The target is a bacterial DUF7033 domain-containing protein.

Target sequence: MPTTAPAPALPPIAPVTAAVRLAYVWAHFARVYPGAPVGALGSTGSGAAVEVADLAEAFFSQPQPYPVEPNWREWHGQQVPFFFDDSAGPLLTMMSGRAKINADVISAAFYLLSGWQEYFSDARDQHGRFPYAASVQARYGFVALPVVNYYFDVLRVTIEHATGQPLHPHTWGPGPHSPPSSATTSTTCAAPGKPRPKQPCKTASY

Starting minibinder: MDEEVIKEAAEELGIDPDITDIDDLMRAIYKLLNHLDKKGYDGVKAVWDNNHVNIYVSDDGVIKLPFPSDESLRR

Computed backbone of the complex, before any changes:
């Protein structure tokens, strides 16, 4: 029972702040829309042309795999689950030269793109993989929906409104899409919450 | 009262009342909000609801624009 405490063995883990989530999501968004103006997106109060609600700090400050139930909203005739949405108000408020998105779509996209649920869940199948049955996609029945594409469409239309510039998606053909060999290979390239793909995470063609 | 301002601006801009495409709707909103701003109306905003876009010239004014129908998306 020695009383001399060893130095704390705390590995430096960069906090996943709102700014980190925005930078991560912007990198993916800008690959889809390469003409998108840098600095167009920011949190509420930032003064950016498009301000996005910042509703996820409590969630990402702890190693928890699952957010509260999403709010379902209609977008382009499709019911889309919006995570980190307080359900109290409309999705968009648009003014001359500005727009506000009242759901935290940046954090929702980050959650799905980063593989957050797989990284922090203890659930494993007989092969040691994150099982589909434990996913938010299975729980809420949206495995067939390209949910991040809908979030990016919301970002696109609001940026176009706020700036007056049309945004055009990159028109690559199907690119190599290298899925990760495991969910813990890289948090920036983590699988999109599906059963393990065969190739590492790369820019998907949509 | 505020409805009349929005309707007159829409007519001046030639905005199609039967817009069903979301990109065309967003462009119409862009033109309308900028036009009203240039005419000196402060605080004009368009608010996206699940079923409607509501436009406010003041706290009291609301005009609903048609939302794209599910029928156009089933094809």
């Amino acid at each position: 029972m020695p009383t001399t405490a060893p130095a704390p063995a705390l590995p430096p883990i960069a906090p996943v702040t709102a700014a980190v989530r925005l930078a991560y999501v912007w990198a993916h968004f800008a690959r889809v829309y390469p003409g998108a103006p840098v600095g167009a997106l920011g949190s509420t109060g930032s003064g950016a042309a498009v301000e996005v609600a910042d509703l996820a700090e409590a969630f990402f400050s702890q190693p928890q795999p699952y957010p509260v139930e999403p709010n379902w909203r209609e977008w382009h005739g499709q019911q889309v689950p919006f995570f980190f949405d307080d359900s109290a108000g409309p999705l968009l408020t648009m003014m001359s030269g500005r727009a506000k998105i009242n759901a935290d779509v940046i954090s929702a996209a980050f959650y799905l793109l980063s593989g957050w649920q797989e990284y922090f869940s203890d659930a494993r199948d007989q092969h040691g993989r994150f099982p589909y049955a434990a996913s938010v996609q299975a729980r809420y029945g949206f495995v067939a929906l390209p949910v991040v594409n809908y979030y990016f469409d919301v970002l696109r239309v609001t940026i176009e409104h706020a700036t007056g510039q049309p945004l055009h998606p990159h028109t690559w053909g199907p690119g190599p899409h290298s899925p990760p060999s495991s969910a813990t290979t890289s948090t920036t390239c983590a699988a999109p919450g599906k059963p393990r793909p065969k190739q590492p995470c790369k820019t998907a063609s949509y | 009262m505020d409805e009349e301002v929005i309707k007159e601006a829409a007519e001046e801009l030639g905005i199609d009342p039967d817009i069903t495409d979301i990109d065309d709707l967003m462009r119409a909103i862009y033109k309308l909000l900028n036009h009203l701003d240039k005419k000196g109306y402060d605080g004009v905003k368009a608010v996206w609801d699940n079923n409607h876009v509501n436009i406010y010239v003041s706290d009291d004014g609301v005009i609903k624009l048609p939302f794209p129908s599910d029928e156009s998306l089933r094809r």

Nothing here is measured in a laboratory: every structure and outcome is a computed prediction.

The first mutant combines A46Q and F67Q, and is expected to be a much weaker binder than the starting design. Binder Ala46, in strand 1, originally lies against target Met94 and shares a backbone hydrogen bond with it, while binder Phe67 sits in a loop without lasting contact. The mutant cannot be placed reliably. Glutamine may disturb the strand pairing, but its effect is not isolated.

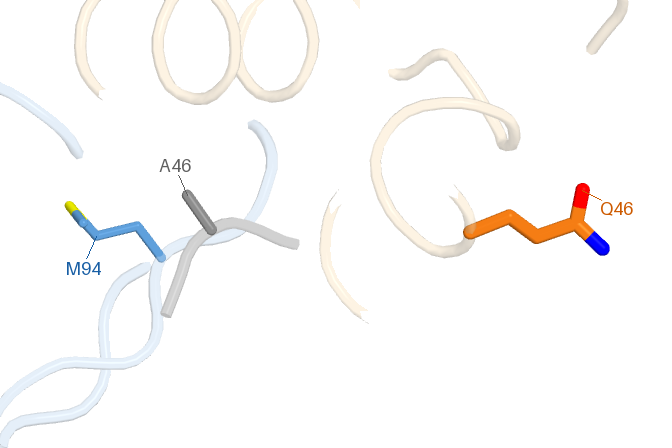
A46Q beside target Met94, with the old side chain gray, the new one orange and the target blue. In every panel, a dashed line is a polar contact in that particular model; the text follows the consensus of the predictions, so the two can differ.

Pairing D23Y in helix 2 with W48Y in strand 1 is expected to enhance affinity greatly. Binder Asp23 forms a salt bridge with target Arg156 but lies near the like charge of Glu160. Tyrosine instead rests against target His76, Asp153 and Val157 and hydrogen-bonds to Asp153, suggesting that a neutral ring suits this patch. Binder Tyr48 keeps the backbone bonds to target Leu91 and Leu92 and the packing against Trp75 and Leu92, while trading contact with Met94 for Leu91. Binder Asp49 also gains a salt bridge to target Arg73. Either replacement could drive the gain, and both pass into the current lead.

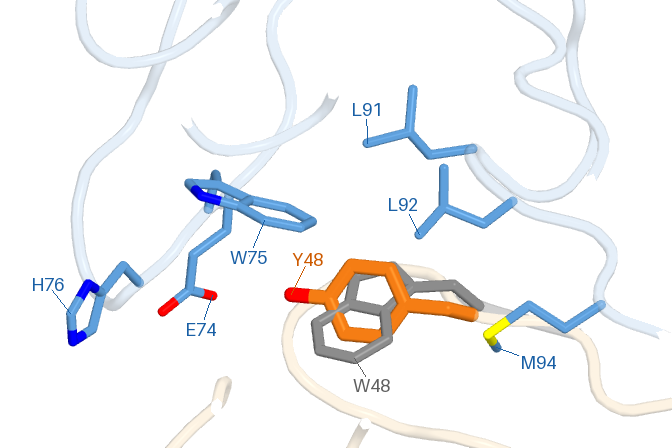
W48Y among target Trp75, Leu91, Leu92 and Met94.

With Y30Q and A46S, the design ranks far worse than the current lead. Binder Tyr30, in helix 2, normally covers target His161 and Gly164, and binder Ala46 meets target Met94. Losing the ring or putting a hydroxyl beside methionine could be costly, but no dependable complex emerges to show which.

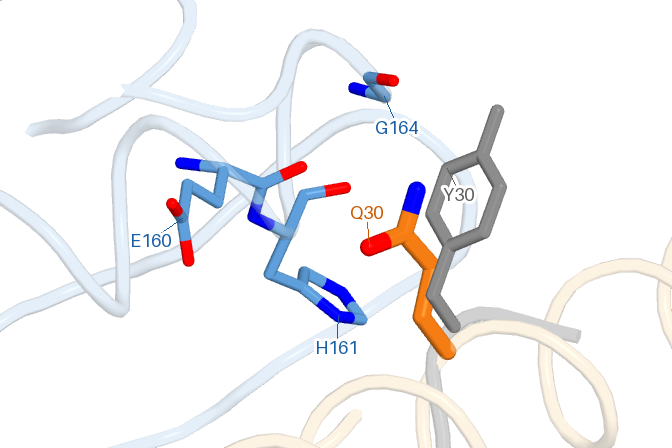
Y30Q near target Glu160, His161 and Gly164.

M26Y and N34G, both in helix 2, are expected to reduce affinity sharply. Binder Met26 spans target Met94 and Val157, whereas tyrosine keeps Val157 but leaves Met94 and hydrogen-bonds to His76. Glycine removes binder Asn34's hydrogen bond to target Ser96 and may loosen the helix. Binder Ile22 also loses target Trp75, and binder Tyr48 loses target Leu91, suggesting a wider disturbance of the fit.

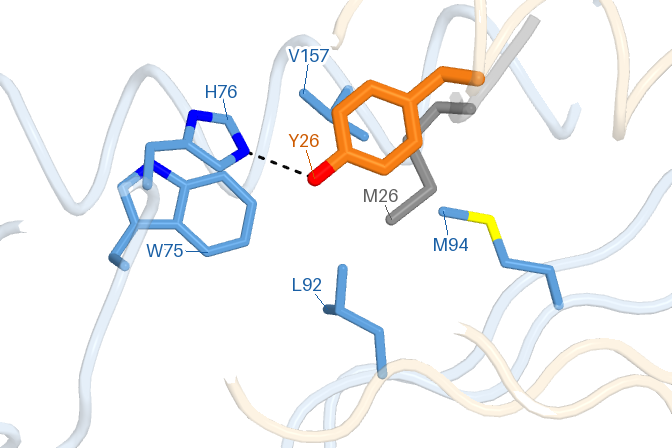
M26Y among target His76, Met94 and Val157.

The mutant carrying N34P and D49G ranks far worse. It removes the binder side chains that bond to target Ser96 and Arg73, respectively, and its position on the target is uncertain. Proline tends to break helices and glycine to loosen strands, so the binder's fold may suffer.

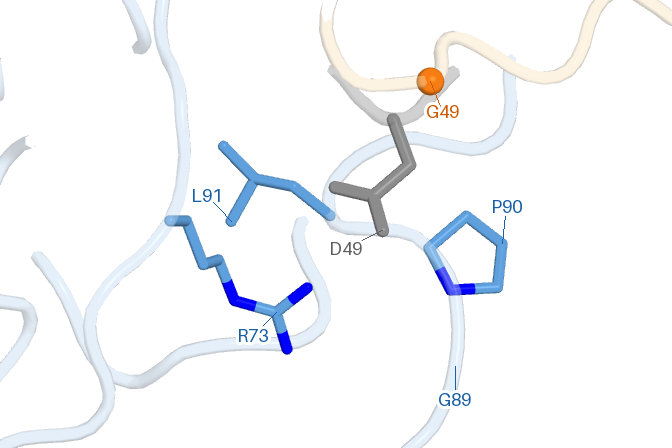
D49G near target Arg73 and Pro90.

Combining I29V in helix 2 with K45V, V47T and D49A in strand 1 is expected to give a stronger binder. Binder Val29 settles against target Met94, which isoleucine only grazes, and binder Thr47 keeps target Pro90 while adding Thr93. Binder Val45 only brushes target Met95, where lysine packs. Binder Ala49 retains target Pro90 but gives up the Arg73 salt bridge, which therefore seems dispensable. New hydrogen bonds join binder Tyr23 to target His76 and binder Tyr48 to target Glu74. The compact side chains may allow better seating, though none can be credited alone. All four join the current lead.

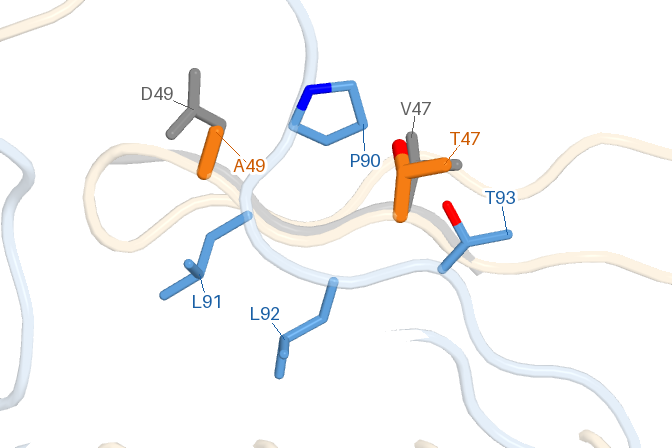
V47T and D49A alongside target Pro90, Leu91, Leu92 and Thr93.

A mutant with Y30N, L33R, T47I and Y48L is expected to be a much weaker binder. In the current lead, Leu33 of helix 2 lies against target Met94 and Met95, while binder Tyr48 meets target Glu74, Trp75 and Leu92. No reliable arrangement is found for the mutant. Removing two rings and placing a charge beside the methionines are plausible causes.

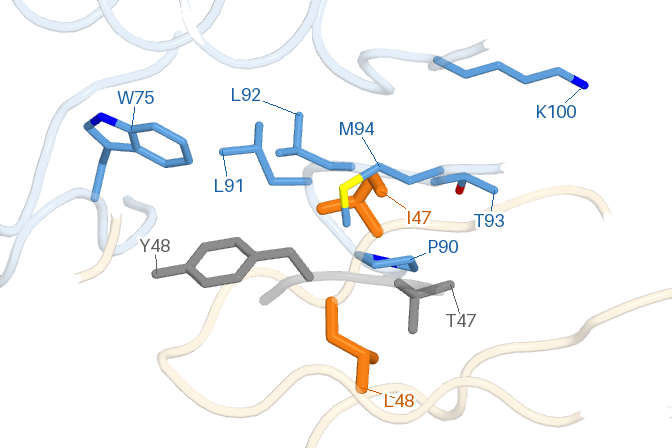
Y48L and T47I near target Trp75, Pro90, Leu92 and Thr93.

Y30E together with A46T ranks far worse. The new contacts cannot be established. Glutamate might be repelled by target Glu160, and branched threonine might fit poorly where the binder's alanine meets target Met94.

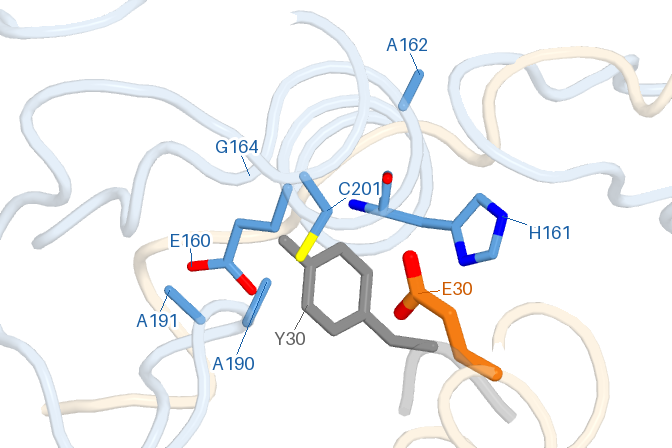
Y30E near target Glu160, His161 and Gly164.

D42E in a loop and S58D in strand 2 are expected to leave affinity about the same. Neither binder position holds a lasting contact with the target before or after, which probably explains the indifference. Neither replacement is kept.

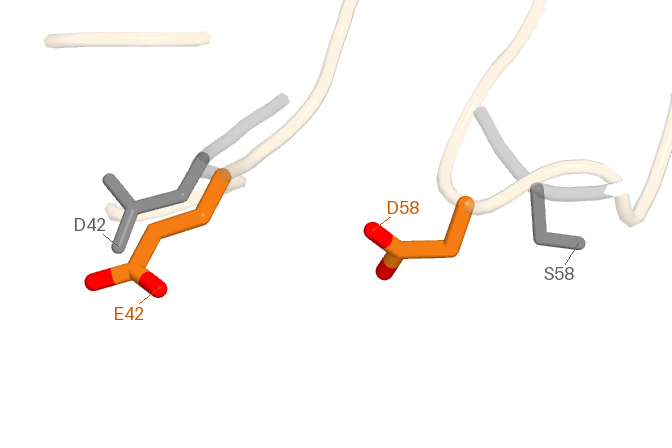
D42E and S58D, with no target residue close enough to draw.

Introducing I22H, M26L, Y30F and N50K is expected to reduce affinity greatly. Binder Ile22 normally rests on target Trp75 and His76, continuing the helical face formed by binder Met26 and Tyr30, while the binder's loop residue Asn50 only skims target Glu74. Reshaping so much of that face may spoil the fit, although the modelled complex is too uncertain to confirm this.

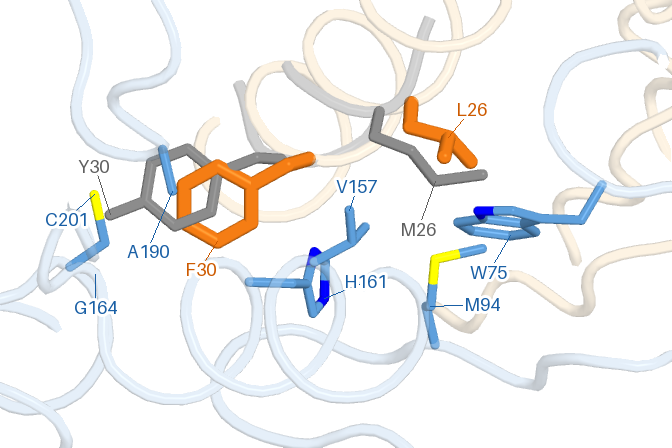
Y30F and M26L near target Met94, Val157, His161 and Gly164.

The mutant with A10I and Y30Q ranks about level with the current lead. Binder position 10, in helix 1, makes no lasting contact in either form. Binder Gln30 loses target Gly164 but stays against His161 and hydrogen-bonds to the backbone of Glu160 and His161, perhaps compensating for the ring. This tolerance casts suspicion on A46S in the earlier pairing, though the background differs. The current lead is retained.

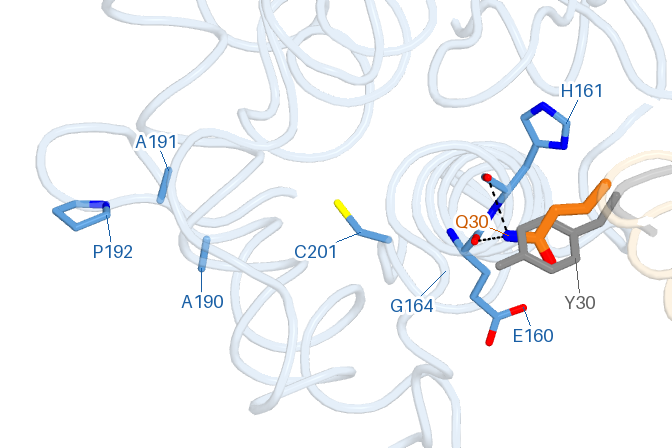
Y30Q beside target Glu160, His161 and Gly164.

N50D with I63A is expected to bind about as well as the current lead. Binder Asp50 gains a hydrogen bond to the backbone of target Glu74 but approaches its negative charge, and binder Tyr48 and Asn51 lose their bonds to that residue. These effects may cancel. Binder position 63, in strand 3, stays out of the interface, and neither replacement is adopted.

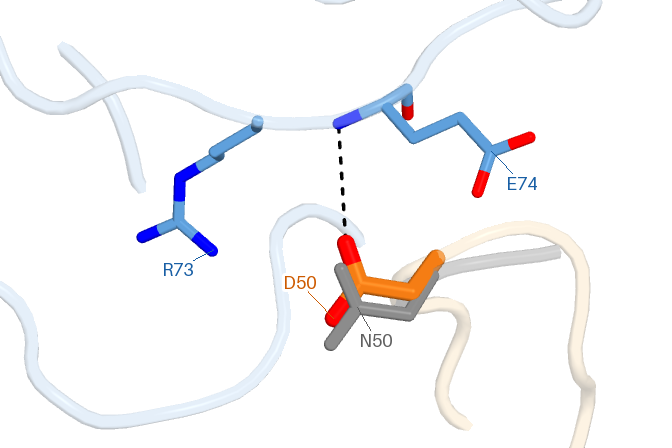
N50D beside target Arg73 and Glu74.

A much weaker binder is expected from R27K, Y30R, L33F and A46Y. Binder Arg27 has no stable target partner to lose, but binder Leu33 and Ala46 both meet target Met94. Two added rings might crowd that methionine, though there is no trustworthy complex to inspect.

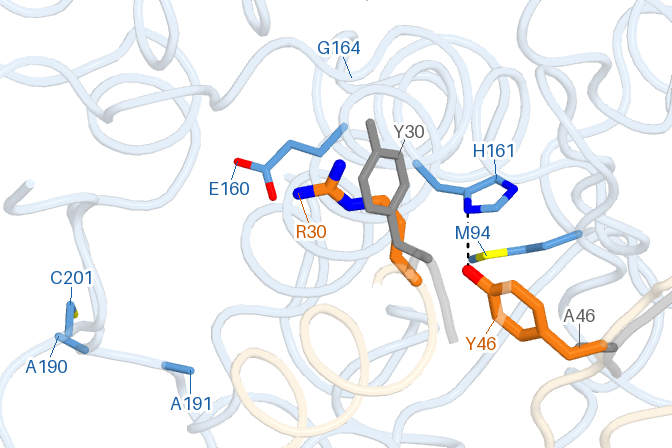
Y30R and A46Y near target Met94, Glu160 and His161.

The combination of Y23F, R27K, A46M and N50D ranks far worse. Phenylalanine lacks the hydroxyl with which binder Tyr23 can bond to target His76 and Asp153, and methionine adds bulk where binder Ala46 meets target Met94. Either could matter, but the mutant's placement is unresolved.

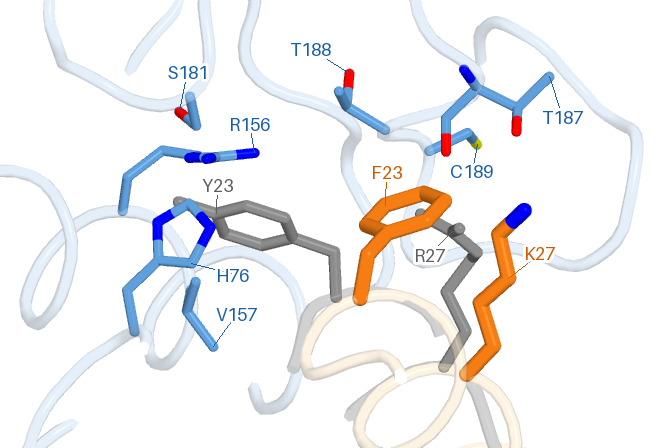
Y23F and R27K near target His76, Arg156 and Val157.

Y30Q paired with P68K is expected to reduce affinity. Binder Gln30 again bonds to the backbone of target Glu160 and His161, and binder loop position 68 has no lasting contact before or after. Binder Tyr23 gains packing against target Arg156 but loses its hydrogen bond to His76. Since Y30Q is tolerated alongside A10I, the contacts do not clearly explain the decline.

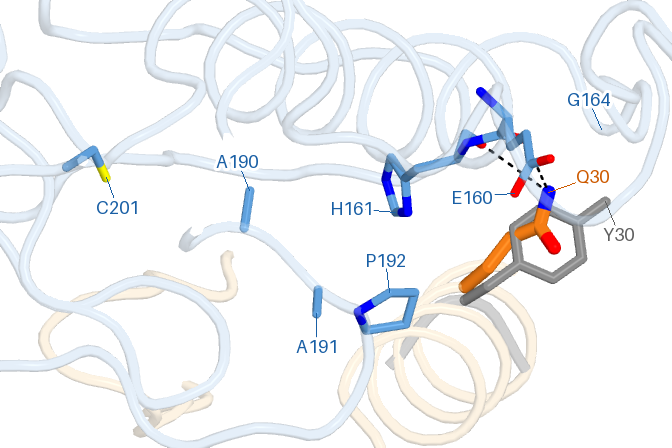
Y30Q with target Glu160, His161 and Gly164.

With Y30H and L33F, the mutant ranks worse. Binder His30 bonds to the backbone of target His161 but lacks tyrosine's packing. Binder Phe33 keeps both target methionines and also reaches Ser96 and His161. Meanwhile, binder Val29 loses target Met94, and binder Asn34 and Tyr23 lose their hydrogen bonds to target Ser96 and His76, respectively. The larger side chain at position 33 may gain contact at its neighbors' expense.

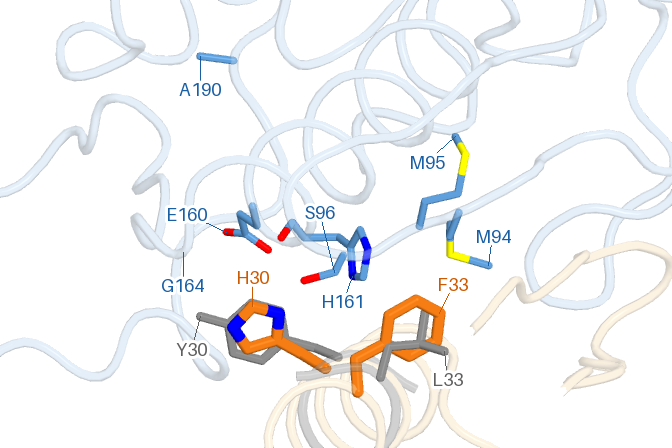
L33F and Y30H among target Met94, Met95, Ser96 and His161.

I22V, Y30L, L33Y and T47Y together are expected to reduce affinity severely. They shrink the binder side chains facing target Trp75 and His161 and enlarge those facing Met94 and Pro90. A shape mismatch is plausible, but no credible binding arrangement is predicted.

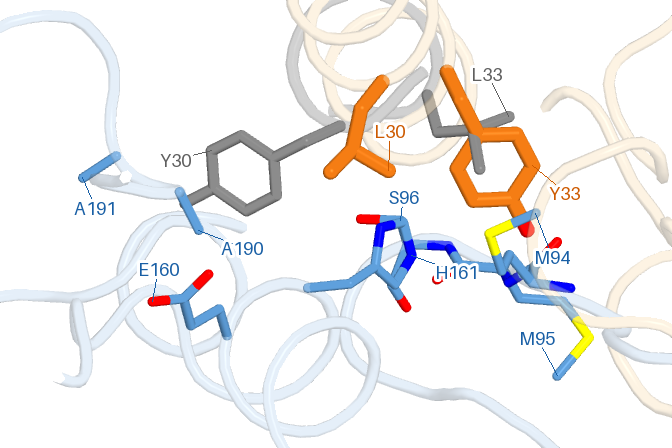
L33Y and Y30L near target Met94, Met95 and His161.

The best design overall carries D23Y, I29V, K45V, V47T, W48Y and D49A. It is expected to be a much stronger binder than the starting design, and its interface is predicted with confidence.

Final sequence: MDEEVIKEAAEELGIDPDITDIYDLMRAVYKLLNHLDKKGYDGVVATYANNHVNIYVSDDGVIKLPFPSDESLRR

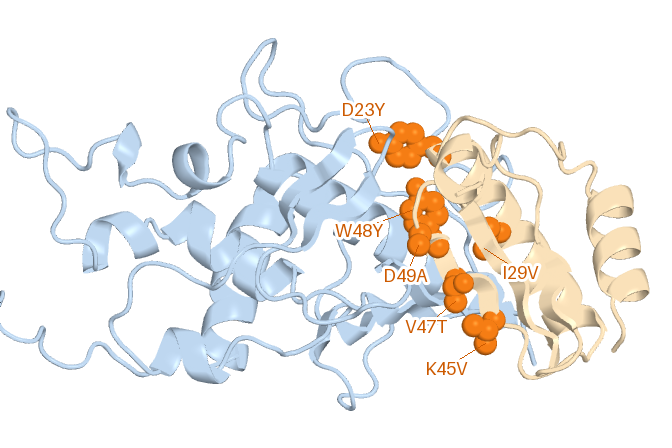
The final complex, with the target pale blue, the binder pale orange and side chains that differ from the start as orange spheres.

The predictions favor a binder that pairs a strand with the backbone of target Leu91, Leu92 and Met94 and lays a helix alongside. On the binder's strand, they favor alanine at 46, compact residues such as Thr47 and Ala49 over target Pro90, and tyrosine at 48 to meet target Trp75 and Glu74.

On the binder's helix, they favor tyrosine at 23, whose ring and hydroxyl suit target His76, Asp153 and Val157. Nonpolar binder residues Ile22, Met26, Val29 and Leu33 cover target Trp75, Met94, Met95 and Val157, while polar binder residues Asn34 and Asp37 meet target Ser96. Tyrosine remains the choice at binder position 30, against target His161, although glutamine is tolerated in one setting.

The predictions argue against enlarging binder Ala46, placing rings at 26 or 33 or a charge at 33, and putting glycine or proline at 34. Each of these preferences is inferred from mutants with several replacements, so the evidence is firmer for the combinations than for any single side chain.